Designing a minibinder against a Streptomyces tetratricopeptide repeat protein

The target was a tetratricopeptide repeat protein from Streptomyces, possibly a single domain of it: LRARHSHANWTGKAGDAAQARDLFAALVTDRARVLGPDHPHTLAARVHHARWTGDAGDPAQARDLWATLVTDRVRVLGADHPDTLRARHSHANWTGKAGDAAQARDLFAALVTDRGRVLGPDHPHTLSARREQASWTRQAGSARDTYS

The starting minibinder was: MSLSPEARARIARMARSLLQSGKTPEEAEFRIFKALPLKFNADTIEEIWDIIDDAREELAEERQ

The predicted pose of the binder on its target:
Amino acid sequence: LRARHSHANWTGKAGDAAQARDLFAALVTDRARVLGPDHPHTLAARVHHARWTGDAGDPAQARDLWATLVTDRVRVLGADHPDTLRARHSHANWTGKAGDAAQARDLFAALVTDRGRVLGPDHPHTLSARREQASWTRQAGSARDTYS
Amino acid sequence: MSLSPEARARIARMARSLLQSGKTPEEAEFRIFKALPLKFNADTIEEIWDIIDDAREELAEERQ
């Protein structure tokens, strides 16, 4: 299972995001069967599947895969766990890439609040969420502004 | 946007070294992000997380 993970990552880095996506989708199925659906290695494969799905040109599906990961990580690890917060960051990112800049802005705003509480207001991940909130705020304004 | 191959390799070495020395994944991640002087968009941040996740998984399999 580890060799398949490295192979799938290498395939994506070599520029074949669609093949990497498909390799990780198969790895998710096999790890869920062998290790269980909530096992950390199964969840890690789902992260890579979602990432390569987005890079393969399907940001709406990537958004939806990340949304499901957030739900499952809240259940398995808790809302404040670092891996849960990372999944929320990626969900917000891919929501914006799927065309919903206003929702991405709001998701990053919520993440700024929660990371500030859990990690502190000056933590690099709190600051990164704040920067992304600002970026998607501009994007949401630009998409709606016909005067520009 | 994408990290250079050299930057990817450096981050991978940092992640493995920190995890091997006994840092929790959270401590390793914090130190890696604090050591990087560049501002990153969300795509680059996800790329860095991917590299760290690879190191975590490799070391977890080796501890079997």

All the structures and outcomes that follow were predicted by computation, and none was verified by measurement.

We began with N41→T + A60→E, and predicted binding after these substitutions was stronger. Binder position 41, in a loop, only brushed target E132 as either asparagine or threonine. Position 60, in the binder's third helix, went from no lasting contact to a light touch on target H41. Nearby, binder A42 settled against target H89. These small changes did not reveal which substitution mattered, but both were carried forward, and this variant became the incumbent, our best design so far.

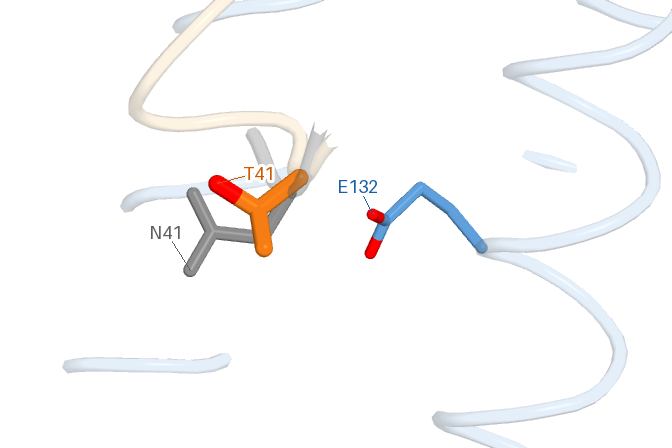
N41→T beside target E132, with the old side chain in gray, the new one in orange and target residues in blue, as in all the close-ups. In every panel, a dashed line is a polar contact in that particular model; some don't hold up in repeat predictions, and the text doesn't count them.

With E46→Q in place, the binder was predicted to fall far short of the incumbent. E46, in the third helix, had rested against target H89 and S90 and hydrogen-bonded to target S90, N93 and W94. With glutamine, the binder could not be placed reliably at all. Glutamine is almost the same size, but it lacks the charge and replaces an accepting oxygen with a donating NH2 group, so this polar site probably needed the carboxylate.

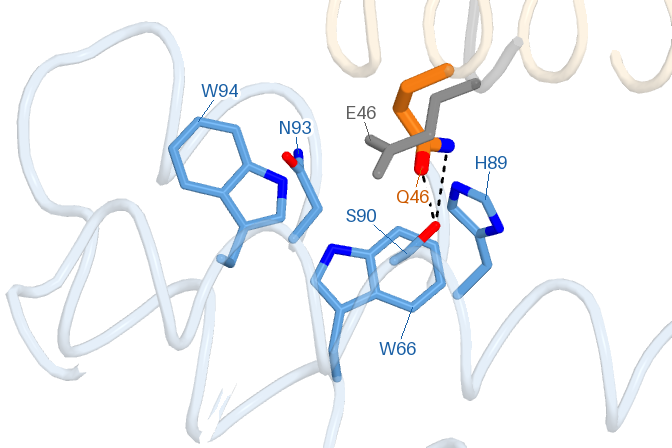
E46→Q with target W66, H89, S90, N93 and W94.

What E46→Y + D50→E + E57→G did to predicted binding was weaken it severely. All three positions lay along the third helix. Besides the E46 network, the incumbent had D50 lying against target H48 and R51, with a salt bridge to the latter, and E57 hydrogen-bonded to target H5. The variant had no dependable bound structure. Losing the carboxylate at 46 might have been enough, although a longer acid at 50 or a helix-loosening glycine could have contributed.

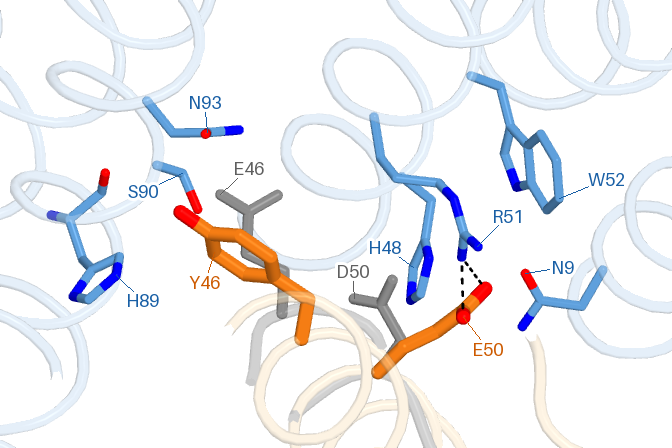
E46→Y and D50→E with target N9, H48, R51, W52, H89, S90 and N93.

The next variant carried K39→R, and its predicted affinity rose above the incumbent's. The lysine, in the loop before the third helix, had lain against target R131, and the arginine put its positive charge close to that same residue. Arginines can stack despite their like charges, but the contacts did not really explain the gain. The variant became the incumbent, with R39 alongside T41 and E60.

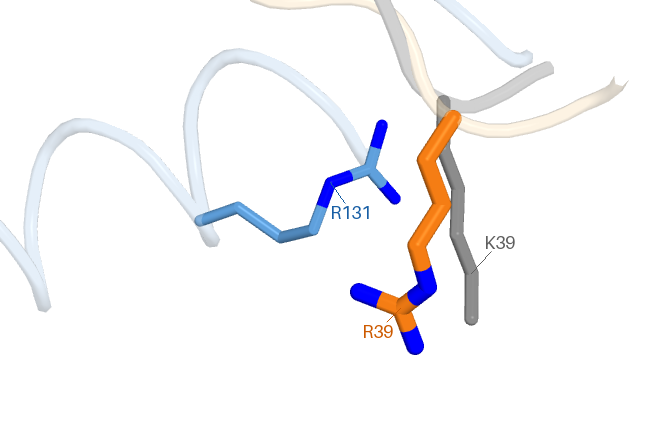
K39→R beside target R131.

Binding was then evaluated for A42→S + D53→L, which hurt it badly in the prediction. Binder A42, near the start of the third helix, had nestled against target N93 and E132 while its backbone hydrogen-bonded to target H89 and E132. Binder D53 had formed a salt bridge with target R86, which leucine cannot do. No trustworthy arrangement of the complex emerged, and the two substitutions could not be judged separately.

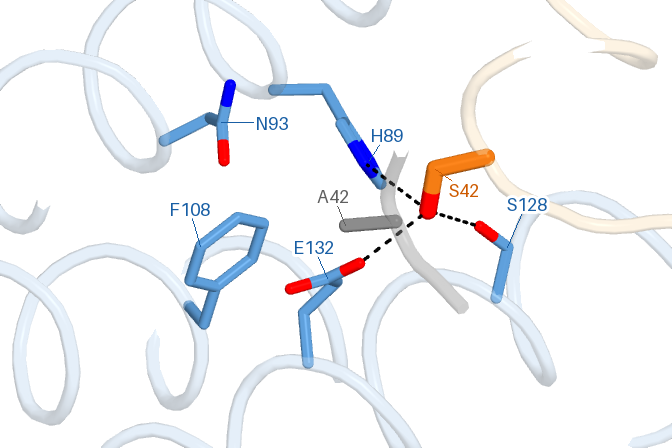
A42→S with target H89, N93, F108, S128 and E132.

E46→Q came up again, now alongside R39, and predicted binding was much weaker. Once more the glutamate's hydrogen bonds to target S90, N93 and W94 gave way to an uncertain complex, supporting the idea that an amide could not stand in for the acid.

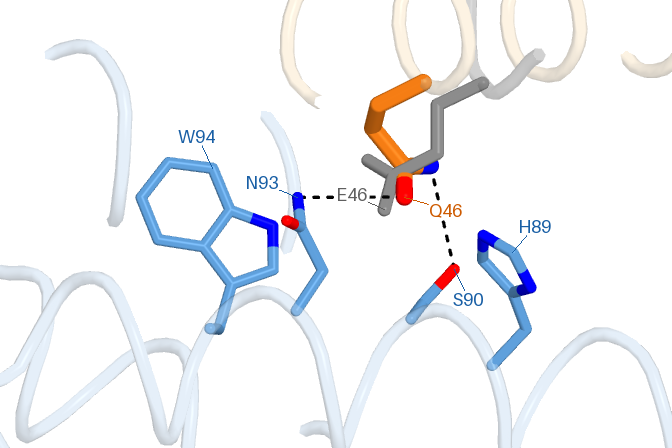
E46→Q with target H89, S90, N93 and W94.

With F40→Y in place, the modelled binder performed far worse than the incumbent. The loop phenylalanine had only grazed target S128 and R131, whereas tyrosine sat firmly against S128. But the binder shifted on the target. Although its R8 and D50 gained contacts with target K13 and H48, its second helix lost the contacts of E26 with target P82 and F33 with target H125, and A42 lost its backbone bond to target H89. Accommodating the hydroxyl in this setting seemed to cost more than it returned.

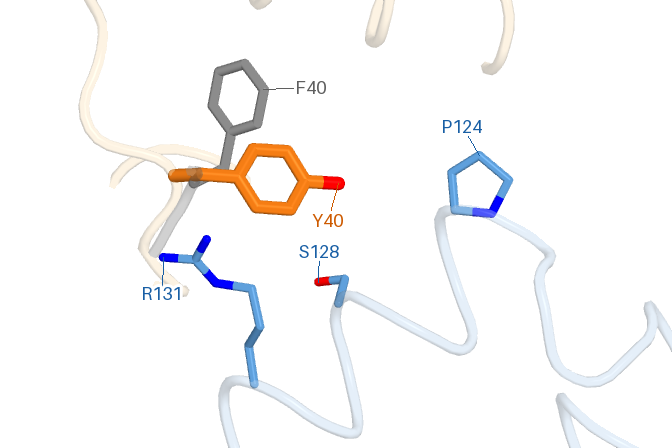
F40→Y with target P124, S128 and R131.

What F40→W + A42→L + D53→P did to predicted binding was weaken it drastically. The variant could not be docked with any certainty, and each substitution offered a possible reason. Tryptophan enlarged the loop residue near target S128 and R131, and leucine added bulk where the binder's backbone approached target H89 and E132. Proline removed the acid paired with target R86 and was likely to disrupt the third helix.

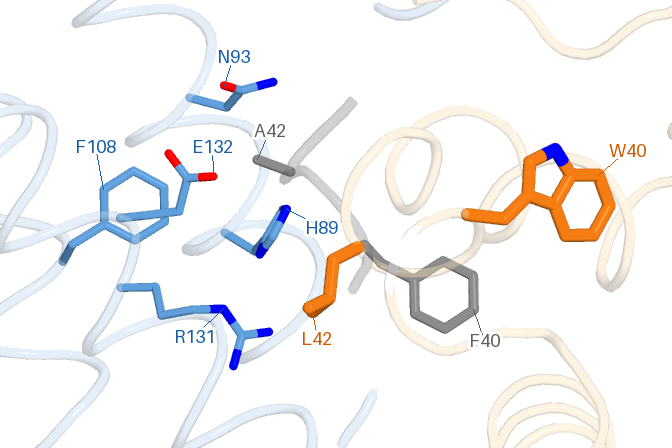
A42→L and F40→W, laid onto the earlier design's pose, with target H89, N93, F108, R131 and E132.

For the variant I45→M, computed affinity dropped far below the incumbent's. Isoleucine, in the third helix, had contacted target H89, and the longer, more flexible methionine also reached target H125 and S128. Binder D50 and D54 picked up target H48, and binder E61 met target R2. However, binder F33 left target H125, while A42 lost its backbone bond to target H89 and E46 its contact there. The extra reach may have unsettled its neighbors in this background.

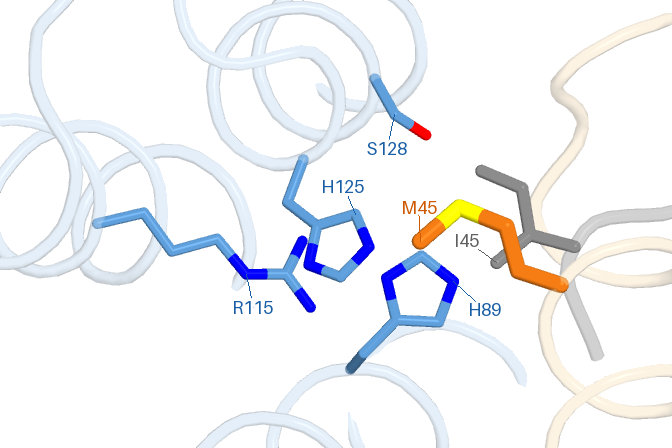
I45→M with target H89, R115, H125 and S128.

We evaluated binding for A42→W + W49→Q + D50→Q, which did it great harm in the prediction. In the incumbent, binder W49 had spread its ring across target R86, H89 and H125, and binder D50 had paired with target R51. This variant removed both the ring and the charge, put a very large side chain into the close quarters at 42, and yielded no credible complex. Any of those changes could have been responsible.

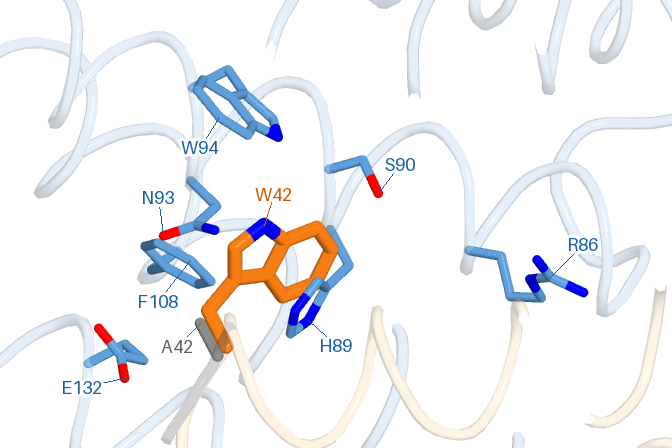
A42→W, laid onto the earlier design's pose, with target R86, H89, S90, N93, W94, F108 and E132.

Predicted binding after R8→I + E60→R was weaker. Isoleucine removed a positive charge in the binder's first helix that had been near target R51, and made no lasting contact itself. At 60, a glutamate that skimmed target R2 became an arginine lying against target H41 and close to the positive target R31. Binder D50 gained bonds to target N9 and K13, but binder D54 lost its salt bridge to target R51, and binder E57 its hydrogen bonds to target H5 and H48. One possible repulsion had been traded for another, with neither substitution clearly to blame.

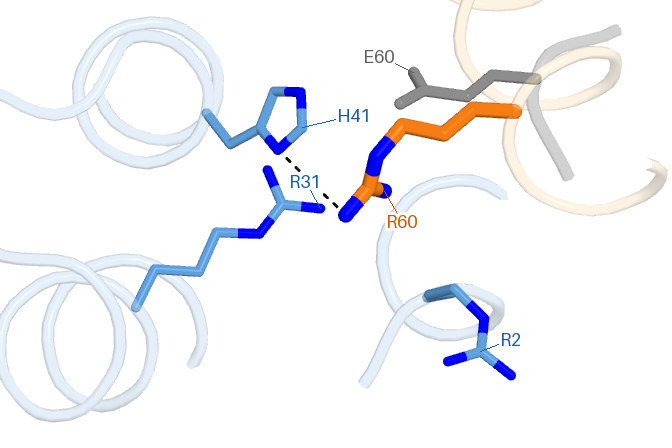
E60→R with target R2, R31 and H41.

With F40→Y + I45→M + D54→S in place, the binder was predicted to outperform the incumbent. Y40 now lay against target P124 and H125, and its backbone hydrogen-bonded to target S128 and R131. M45 again spanned target H89, H125 and S128. Serine at 54, in the third helix, gave up the aspartate's hydrogen bond to target N9 and salt bridges to target K13 and R51, keeping only faint contacts. Binder E57 gained a bond to N9 and binder M1 met target D55, while the second helix lost contacts with target P82 and H125.

Remember that the tyrosine and the methionine had each fared very badly alone. They may have complemented each other around target H125, or the smaller residue at 54 may have let the binder settle differently. No variant separated those explanations. All three substitutions were carried forward in the new incumbent.

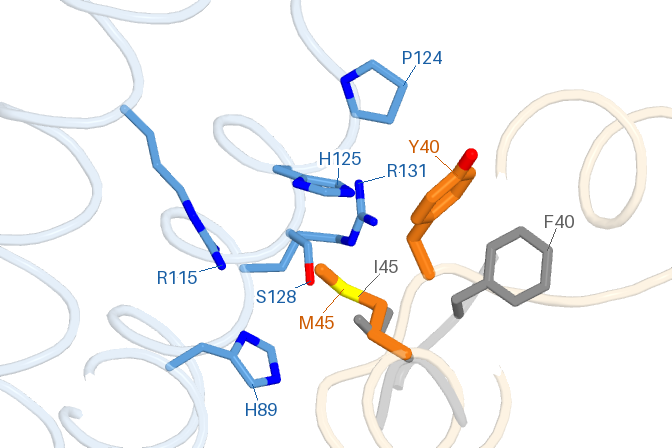
I45→M and F40→Y with target H89, R115, P124, H125, S128 and R131.

What A42→S + T44→V + D53→L did to predicted binding was weaken it sharply. S42 hydrogen-bonded to target H89 and E132, and position 44, also in the third helix, stayed clear of the target as either residue. L53 exchanged the salt bridge with target R86 for a glancing contact with target H48. Binder E29 took up R86 instead, but binder Y40 lost its hold on target P124, H125 and S128. The lost acid and the displaced loop were both plausible costs.

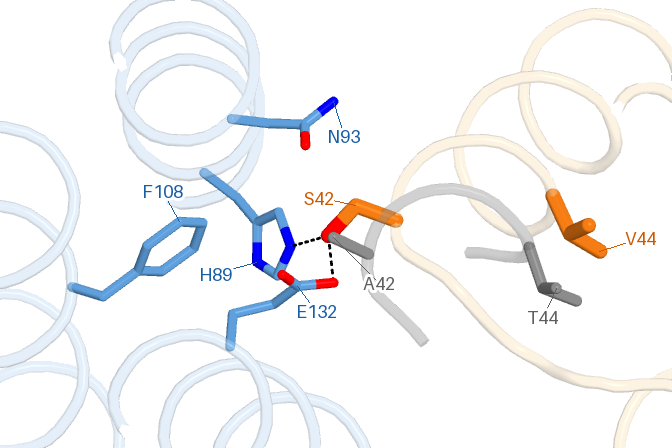
A42→S and T44→V with target H89, N93, F108 and E132.

For the variant A42→S + D50→A, predicted affinity decreased relative to the incumbent. S42 again bonded to target H89 and E132, and A50 still touched target R51 but could not form a salt bridge. The binder moved, bringing its second helix onto target H123 and H125, while Y40 lost its contacts with target H125 and S128. Either substitution could have caused the decline.

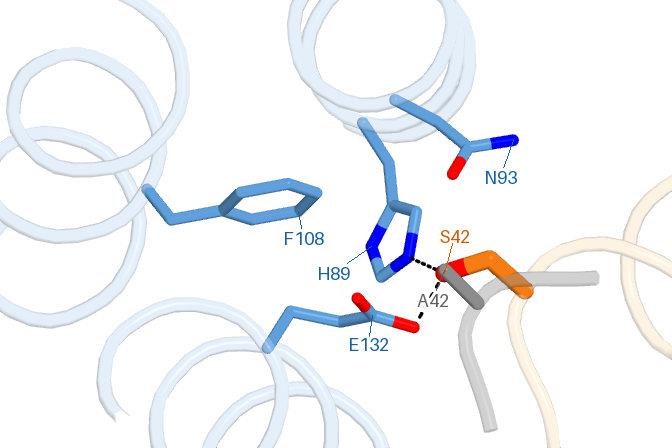
A42→S with target H89, N93, F108 and E132.

Binding was evaluated for R8→Q + F30→E, which neither helped nor hurt it appreciably in the prediction. Q8 removed the positive charge near target R51 and just reached target K13. Position 30, in the second helix, had no persistent target contact before or after. Binder D50 and S54 gained hydrogen bonds to target H48 and N9 as binder E57 lost its own to them. Both substituted positions seemed tolerant, though opposing effects could have cancelled, and the incumbent stayed.

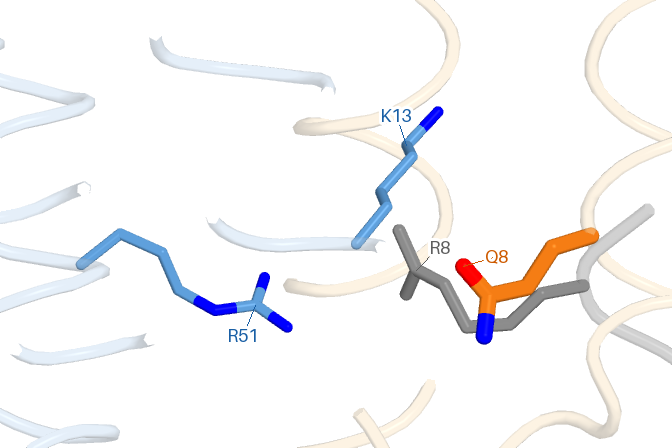
R8→Q with target K13 and R51.

Predicted binding after E46→D + E47→P + D50→E was far weaker, with no reliable placement of the binder. Aspartate kept the charge at 46 but shortened the reach toward target N93 and W94, while glutamate lengthened the partner of target R51. Proline replaced a residue that had only skirted R51, and probably strained the third helix. With that proline present, we could not conclude that the lengths of the acids were at fault.

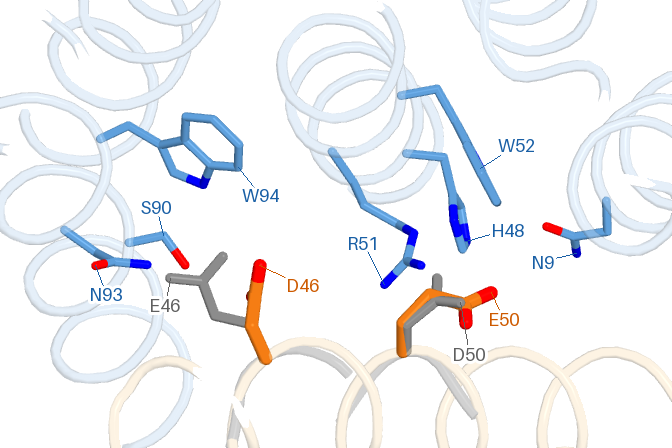
E46→D and D50→E, laid onto the earlier design's pose, with target N9, H48, R51, W52, S90, N93 and W94.

With R8→Q + A42→S in place, the binder was predicted to trail the incumbent by a wide margin. Q8 rested against target K13, and S42 bonded to target H89 and E132. The second helix gained contacts with target H123, P124 and H125, but binder Y40 again lost H125 and its backbone bond to target S128. R8→Q had been tolerated alongside F30→E, so suspicion fell on the serine. It was never tested alone, yet every variant that added it to this incumbent loosened Y40, suggesting that even a hydroxyl at 42 could disturb the neighboring loop.

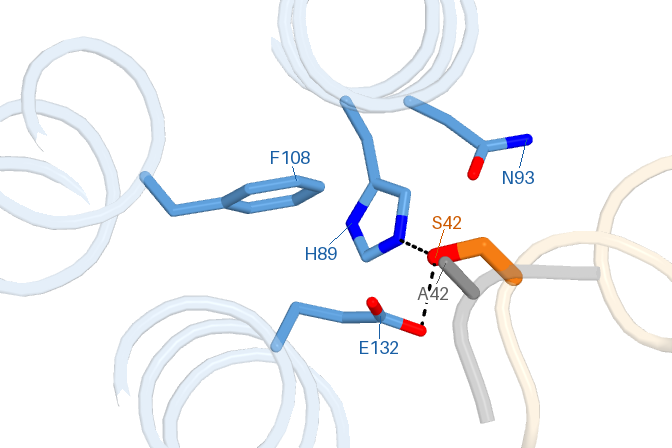
A42→S with target H89, N93, F108 and E132.

The best design overall therefore carried K39→R + F40→Y + N41→T + I45→M + D54→S + A60→E. It was predicted to bind far better than the starting design, with a confidently modelled interface.

Its sequence was: MSLSPEARARIARMARSLLQSGKTPEEAEFRIFKALPLRYTADTMEEIWDIIDSAREELEEERQ

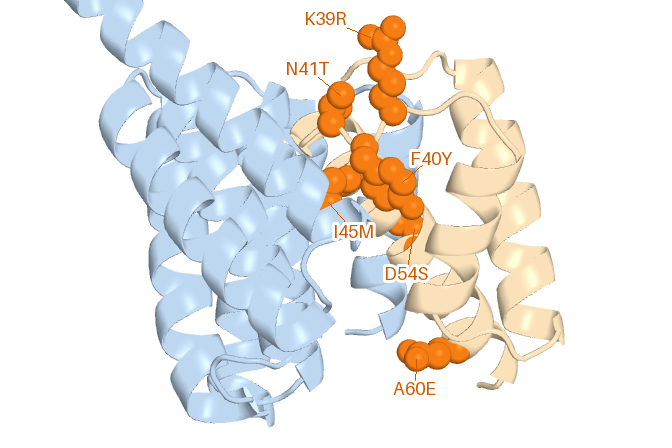
The whole final complex, with the target in pale blue, the binder in pale orange and the side chains that differ from the start as orange spheres.

So what did this target want? The predictions favored an acidic third helix, with the clearest case for binder E46, which hydrogen-bonded to target N93 and W94 and could not be swapped even for glutamine. The best design also paired binder D43, D50, D53 and E58 with target K97, R51, R86 and K13, respectively, and bonded binder E57 to target H5, N9 and H48. None of those acids was tested alone, and the one at 54 could be given up in combination. Between the polar contacts, the predictions favored a small alanine at binder position 42 and a broad aromatic ring at 49, against target R86 and H89, though this too rested on combined substitutions. Around target H125 and S128, they favored binder Y40 and M45 as a set with S54, and next to target R131 they preferred arginine to lysine at 39.

The predictions argued against removing the charge at 46, enlarging 42, putting proline into the third helix, or introducing Y40 or M45 singly. They also warned against judging a side chain by its own new contacts, since those often came at the expense of its neighbors.